# A nanobody against a Stage 0 sporulation protein A homolog

The target is the Stage 0 sporulation protein A homolog from Eubacteriales.

Target sequence: MMKMIAVDNRPDRLTELADCLRRAFPEAEIEAFIDPGLAVQYSFKNQVDIAFTEHSMRRLDGIQVAEGIHFFRPETMIYLLTDAGVPVRKVTHKEVAGSFTRPLDAADIRKKVLYDHELWERKLRAKHTFFPSNTRSRRSEL

Starting nanobody, numbered sequentially like the target: QVQLVESGGGLVQAGGSLRLSCAASGSISSIKATGWYRQAPGKQRELVAAITFGDMKFYADSVKGRFTLSRDNAKNTVYLQMNSLKPEDTAVYYCNVYADSNYWGQGTQVTVSS

This is the structural model for those sequences.
Amino acid sequence: MMKMIAVDNRPDRLTELADCLRRAFPEAEIEAFIDPGLAVQYSFKNQVDIAFTEHSMRRLDGIQVAEGIHFFRPETMIYLLTDAGVPVRKVTHKEVAGSFTRPLDAADIRKKVLYDHELWERKLRAKHTFFPSNTRSRRSEL
Amino acid sequence: QVQLVESGGGLVQAGGSLRLSCAASGSISSIKATGWYRQAPGKQRELVAAITFGDMKFYADSVKGRFTLSRDNAKNTVYLQMNSLKPEDTAVYYCNVYADSNYWGQGTQVTVSS
């Protein structure tokens, strides 16, 4: 079961995001955070597979949330949410897997996230195959 | 090239206190997090305490309530106050700064005798 977190300091947008994620990933466990600091604190003690955070927030913005989560959980895939009309420059943040522009579309989110997750899983498996130890014996059980 | 310098380690009896310091030898821009890690012989390095943006502080359960992080921005230094030390705290303690890259100190030995 995939564990997801949703972060937005505006209650209306957080509800919309959480509802969109429930439609996109009906079997995922979703934890919603109004306080971005509590989201980072959650990732310190808990496994998080995927995080979705609003980009523009006061005190702690979406990039800082991504940096904090990544510091504790470098394996977490992190997505930024932005409003339409905000210029989307390719700001390369190694902590961020991608972004979505509002209005949110559950089908688009599902498609991109599953594609990105599959690529990451293949990269991880390829890395294990090059280890000199008994990687072949573990794979033979499939 | 920036270097991190740890200091304040040493030998102390159980129940004692030590204060570790971590100072950067130069400027590090856009610091994302600063952490203290420790490694005991034959064990993996583990995160002990960290500070992220907004001066948010995080502690491993094994040290919570005994260790305290603080930062002196004027001196560009991070401190780890270690109280009520136990023999299990014996390890090499490393400072880490996460920024444009990961910066590590050389480590400082902490030994707690029973």

Nothing here has been measured, and all structures and effects on binding are a model's predictions.

## CDR2 and the target's helices

The first mutant combines Phe53Tyr and Tyr59Arg. In the starting design, which is the initial incumbent, Phe53 rests against target Gln64 and Tyr59 grazes target Phe44 and Lys45. Predicted binding is reduced. Tyr53 adds a hydrogen bond to target Glu67, but the pose shifts and Arg59 brushes only Phe44. Either mutation could be responsible.

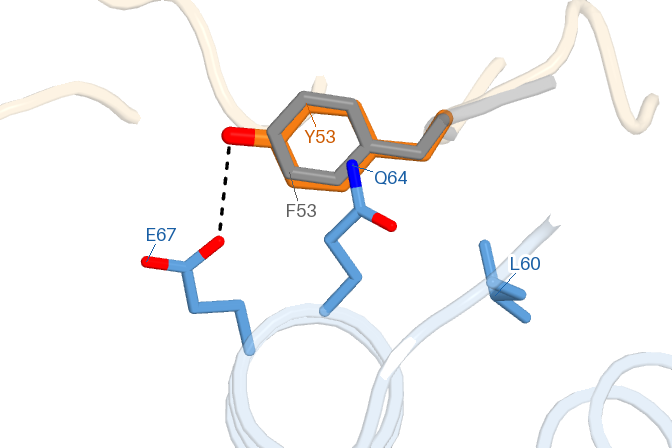
Phe53Tyr beside target Leu60, Gln64 and Glu67, with the old side chain gray, the new one orange and target residues blue. The close-ups each come from a single predicted structure, whose polar contacts are dashed; the text goes by what most predictions agree on, which may be fewer bonds.

Phe58Tyr adds a hydroxyl to a ring lying among target Val40, Gln41, Phe44 and Phe72. Predicted binding is essentially unchanged, and the incumbent stays. Tyr58 keeps the same neighbors, suggesting that the ring is what matters. Elsewhere, target Lys94 gains a backbone hydrogen bond with binder Asp100 but also lies near the like charge of binder Lys32.

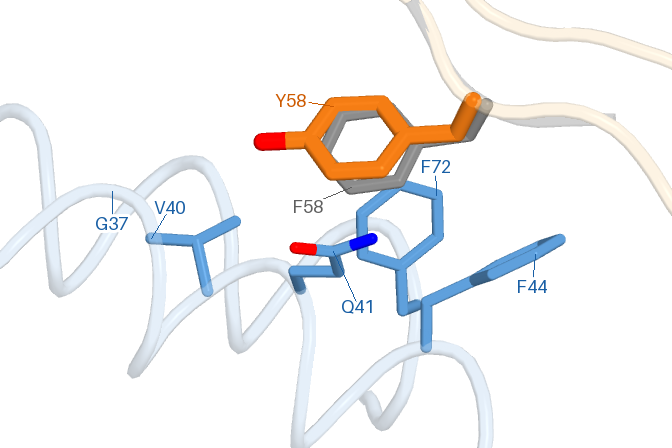
Phe58Tyr among target Gly37, Val40, Gln41, Phe44 and Phe72.

## Around target Phe71 and Glu95

Phe53Leu alters the contact with target Gln64, and comes with Tyr98Phe in CDR3, where the tyrosine lies against target His70, Phe71, Lys94 and Glu95 and hydrogen-bonds to Glu95. The pair is computed to be strongly unfavorable, and no reliable complex emerges. Phenylalanine cannot make that hydrogen bond, a plausible cause, although Leu53 may contribute.

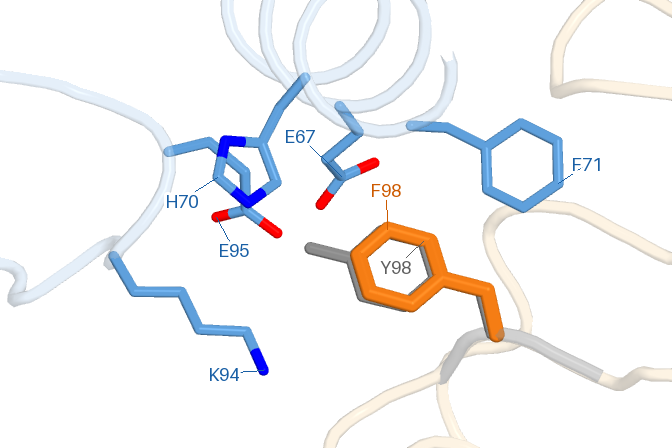
Tyr98Phe, laid onto the earlier design's pose, with target Glu67, His70, Phe71, Lys94 and Glu95.

In CDR1, Ala33Ser changes a methyl group that touches target Phe71. By the model, this mutant is far less likely to bind, and its placement is uncertain. Since serine is only slightly larger, the cost probably comes from putting a polar hydroxyl into a nonpolar contact.

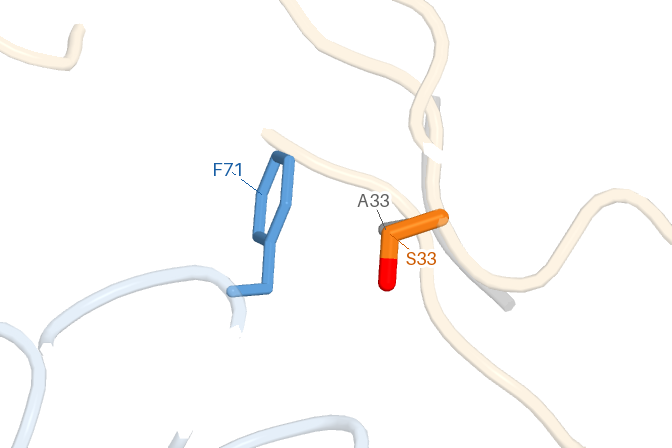
Ala33Ser next to target Phe71.

The next mutant carries Ala50Met and Tyr59Leu in CDR2. Ala50 sits against target Phe71 and Phe72, whereas Tyr59 only skims target Phe44 and Lys45. Predicted binding falls sharply, with no dependable pose. Methionine may be too long for the space beside the two rings, though its effect is not isolated.

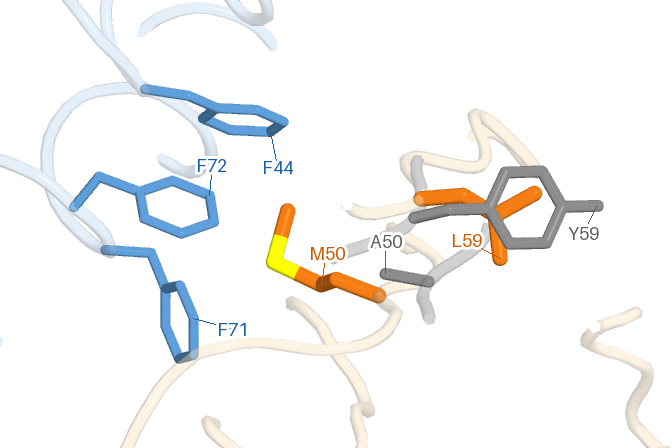
Ala50Met and Tyr59Leu with target Phe44, Phe71 and Phe72.

Lys32Glu reverses the charge of a CDR1 residue that leans on target Glu67 and forms a salt bridge with Glu95. Its companion, Asn96Leu, replaces a CDR3 residue just within reach of target Phe71. The combination is computed to be highly unfavorable, and the model cannot settle on a complex. Repulsion between Glu32 and the two target glutamates is a likely reason, but Leu96 cannot be excluded.

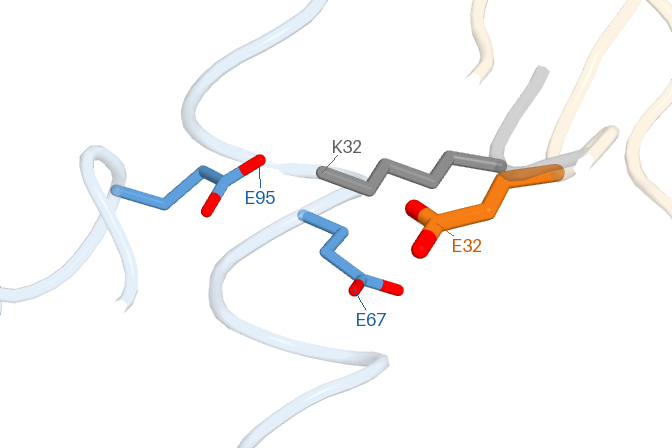
Lys32Glu, superimposed on the earlier design's pose, with target Glu67 and Glu95.

Phe53Trp enlarges the ring beside target Gln64, while Tyr98Phe again removes the hydroxyl bonded to target Glu95. Predicted binding is greatly reduced and the pose is unresolved. The similar result with leucine or tryptophan at position 53 casts suspicion on the shared Tyr98Phe, without proving it responsible.

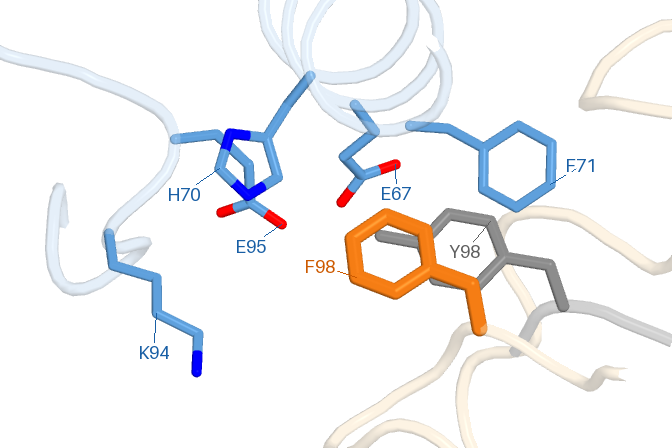
Tyr98Phe with target Glu67, His70, Phe71, Lys94 and Glu95.

## The edges of CDR3 and CDR2

Asn102Asp places a negative charge at a CDR3 position with no lasting target contact. Predicted binding is improved, and this mutant becomes the incumbent. In a shifted pose, Asp102 forms a salt bridge with target Arg136, and binder Arg45 and Trp104 meet target Arg138. The carboxylate appears to recruit the target's basic C-terminal segment.

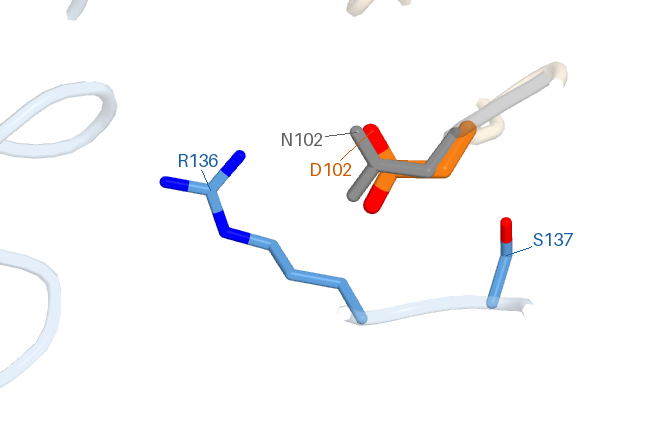
Asn102Asp with target Arg136 and Ser137, the old binder laid onto the new pose.

Phe53Arg and Met56Glu exchange hydrophobic CDR2 residues for charged ones. In the incumbent, Phe53 contacts target Leu60 and Gln64, and Met56 covers target Gly37. The model finds this mutant more likely to bind, so both mutations are carried forward. Arg53 forms a salt bridge with target Glu67, while Glu56 stays on Gly37. Binder Lys32 and Tyr37 gain packing against target Glu95 and Arg136 respectively, binder Lys57 gains a backbone hydrogen bond to target Gln41, and binder Trp104 leaves target Arg138. The new charge pair may explain the gain, but neither mutation is tested alone.

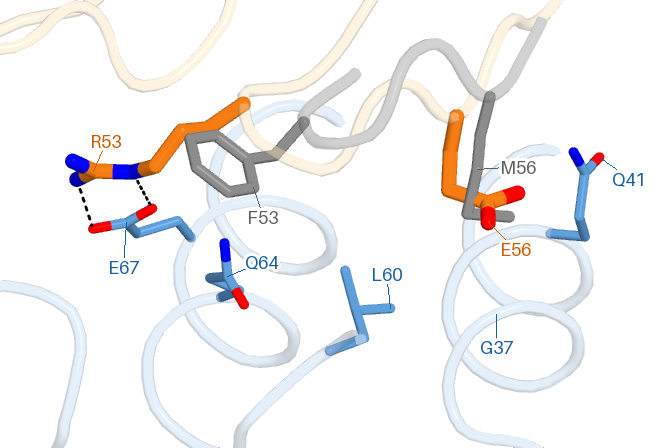
Phe53Arg and Met56Glu with target Gly37, Gln41, Leu60, Gln64 and Glu67.

## The target's aromatic patch

Ala33Phe puts a ring where a methyl meets target Phe71, and Ser101Tyr enlarges a CDR3 residue that grazes target Lys94. Together they are computed to be very unfavorable. Phe33 reaches target Glu67, Gly68 and Phe71, while Tyr101 finds no steady partner. The pose shifts, bringing binder Tyr37 and Leu47 onto Phe71 but breaking the contacts of binder Ala50, Lys57 and Phe58 with target Phe72, Gln41 and Phe44 respectively. The added bulk may lever CDR2 out of position.

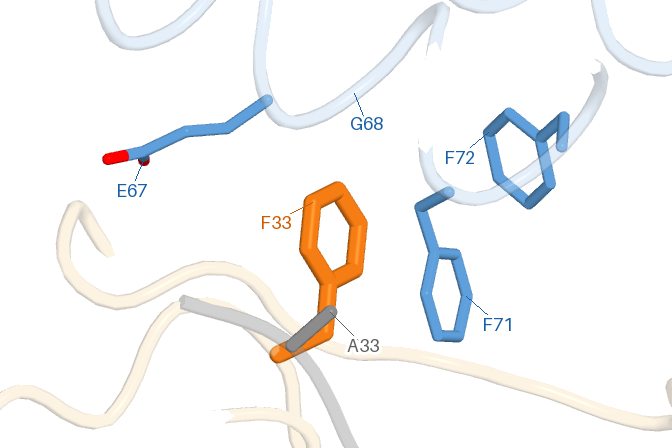
Ala33Phe with target Glu67, Gly68, Phe71 and Phe72.

Ala50Leu, at the contact with target Phe71 and Phe72, is paired with Tyr59Phe, at the fringe of target Phe44. Predicted binding drops steeply, leaving no trustworthy structure. The change at 59 is conservative, so crowding at 50 seems the likelier cause, as with methionine.

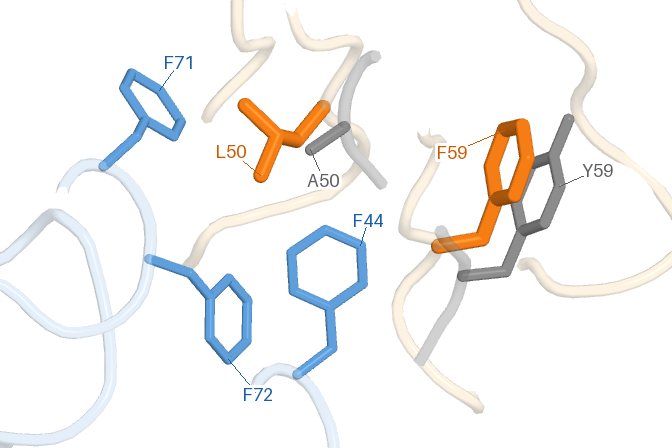
Ala50Leu and Tyr59Phe with target Phe44, Phe71 and Phe72.

Tyr98Ser removes the ring that spans target His70, Phe71 and Lys94 and presents a hydroxyl to Glu95. This single mutation makes binding much less likely, by the model, and no convincing pose remains. Serine has a hydroxyl too, but presumably lacks both the reach and the packing surface.

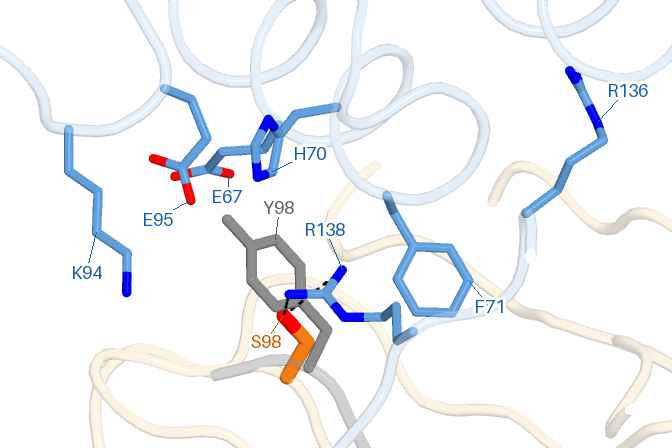
Tyr98Ser with target Glu67, His70, Phe71, Lys94, Glu95, Arg136 and Arg138.

## Along CDR2 and into CDR3

Arg53Asn neutralizes the partner of target Glu67, and Gly54Thr adds a branched side chain where the loop lightly touches target Leu60 and Gln64. Predicted binding is severely reduced, and the nanobody cannot be placed with confidence. Loss of the salt bridge, or of glycine's backbone freedom, could account for this.

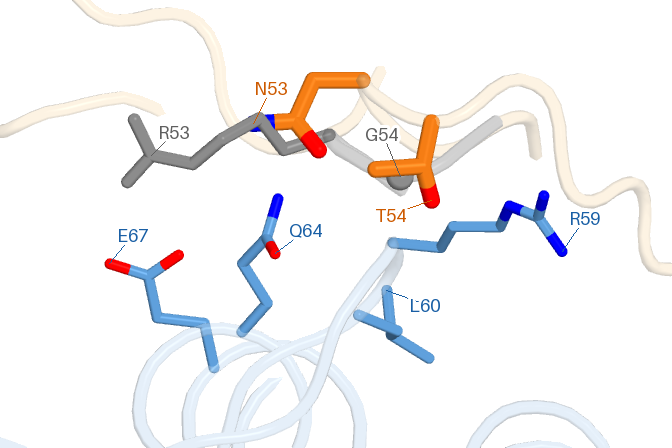
Gly54Thr and Arg53Asn with target Arg59, Leu60, Gln64 and Glu67.

Gly54Leu replaces the same glycine near target Leu60 and Gln64, while Asp102Asn reverts the residue paired with target Arg136. The computed effect is strongly unfavorable. Leu54 does settle against Leu60 and Gln64, but Arg136 loses binder residues 102, Tyr37 and Trp104, and binder Lys32 approaches the like-charged target Lys94. Given the earlier gain from Asp102 alone, the reversion probably contributes, and Leu54 may add a cost of its own.

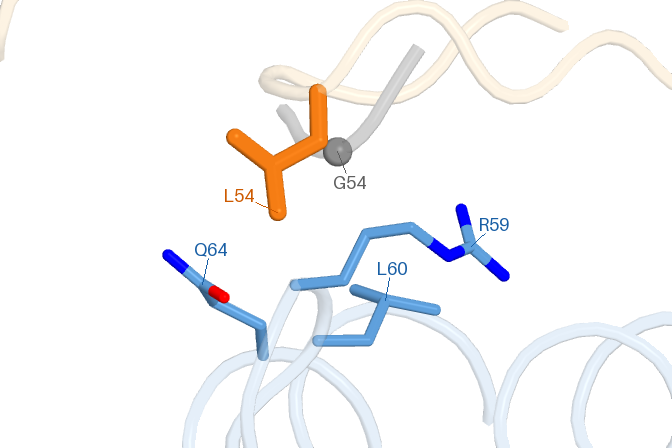
Gly54Leu with target Arg59, Leu60 and Gln64.

Ala50Pro introduces a cyclic residue where alanine meets target Phe71 and Phe72. Predicted binding is reduced. Pro50 keeps both contacts and adds target Phe44, while binder Leu47 and Arg53 gain packing on target Phe71 and Gln64 respectively. However, the contacts of binder Tyr37 with target Arg136, Lys57 with target Gln41 and Phe58 with target Val40 disappear. Even modest extra bulk, or proline's constrained backbone, seems to disturb the fit.

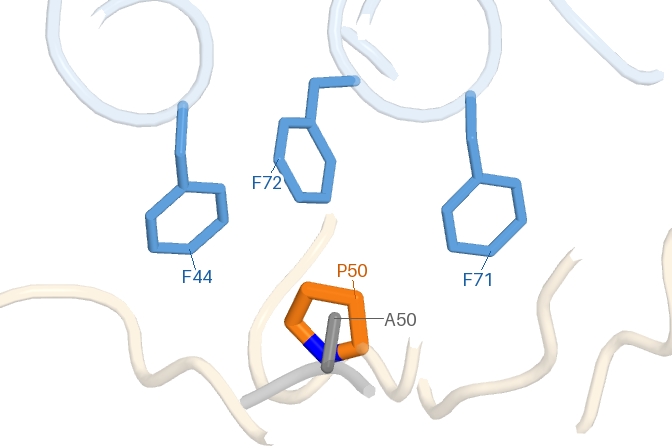
Ala50Pro with target Phe44, Phe71 and Phe72.

Thr52Ile changes a residue in marginal contact with target Gly68 and Phe72, and Asn96Lys replaces one that now hydrogen-bonds to target Arg136. The pair is computed to be favorable and gives a new incumbent. The pose shifts so that Ile52 rests on target Leu60 and Lys96 on target Phe71. Binder Arg53 gains a backbone hydrogen bond to target Gln64, and binder Glu56 and Ala60 reach target Leu60 and Phe44 respectively. In exchange, Lys32 loses its packing on target Glu95, Tyr37 leaves target Arg136, and Lys57 loses its bond to target Gln41. Nonpolar packing by isoleucine and lysine's long aliphatic chain may outweigh these losses, although their shares cannot be separated.

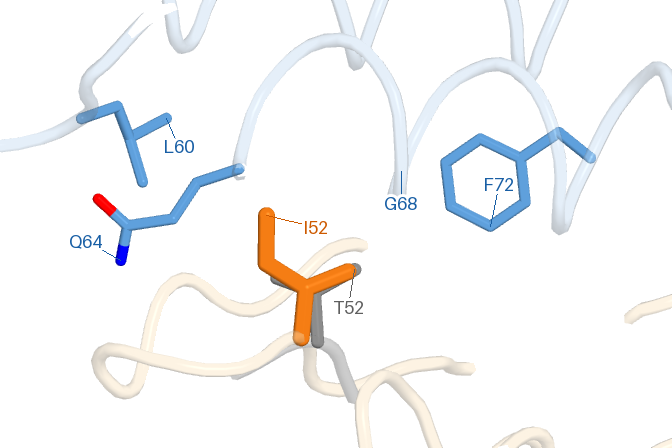
Thr52Ile with target Leu60, Gln64, Gly68 and Phe72.

## The interface as a whole

The best design carries Thr52Ile, Phe53Arg, Met56Glu, Asn96Lys and Asn102Asp. Its predicted binding is greatly improved over the start, and its interface is modelled with confidence.

Final sequence: QVQLVESGGGLVQAGGSLRLSCAASGSISSIKATGWYRQAPGKQRELVAAIIRGDEKFYADSVKGRFTLSRDNAKNTVYLQMNSLKPEDTAVYYCKVYADSDYWGQGTQVTVSS

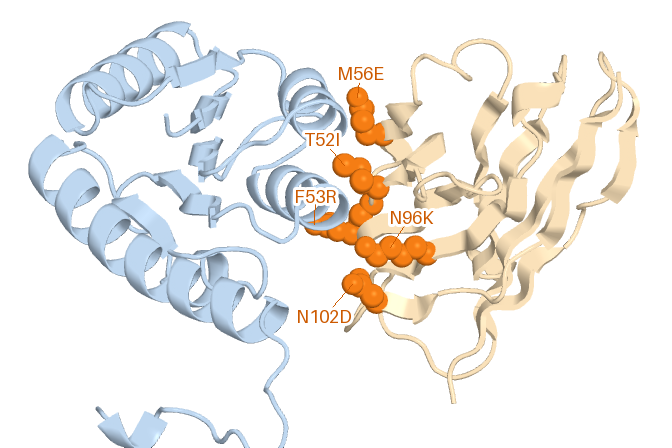
The final complex, with the target pale blue, the binder pale orange and side chains that differ from the start as orange spheres.

The predictions favor a binder that fits closely over target Phe44, Phe71 and Phe72. On the nanobody, this means small alanines at 33 and 50, Leu47 alongside, an aromatic ring at 58, and a tyrosine at 98 that both covers target Phe71 and bonds to target Glu95. Ile52 and Lys96, favored as a pair, add packing on target Leu60 and Phe71.

Around this center, the predictions favor complementary charges: binder Lys32, Arg53, Glu56 and Asp61 pair with target Glu95, Glu67, Arg59 and Lys45 respectively. Asp102 is favorable when introduced, although its bridge to target Arg136 is not among the final design's contacts.

The clearest things to avoid, by the model, are serine at binder position 33 or 98 and proline at 50. Bulk at 33 or 50, an acid at 32, phenylalanine at 98 and replacement of Gly54 or Tyr59 are also suspect, though each appears only alongside another mutation.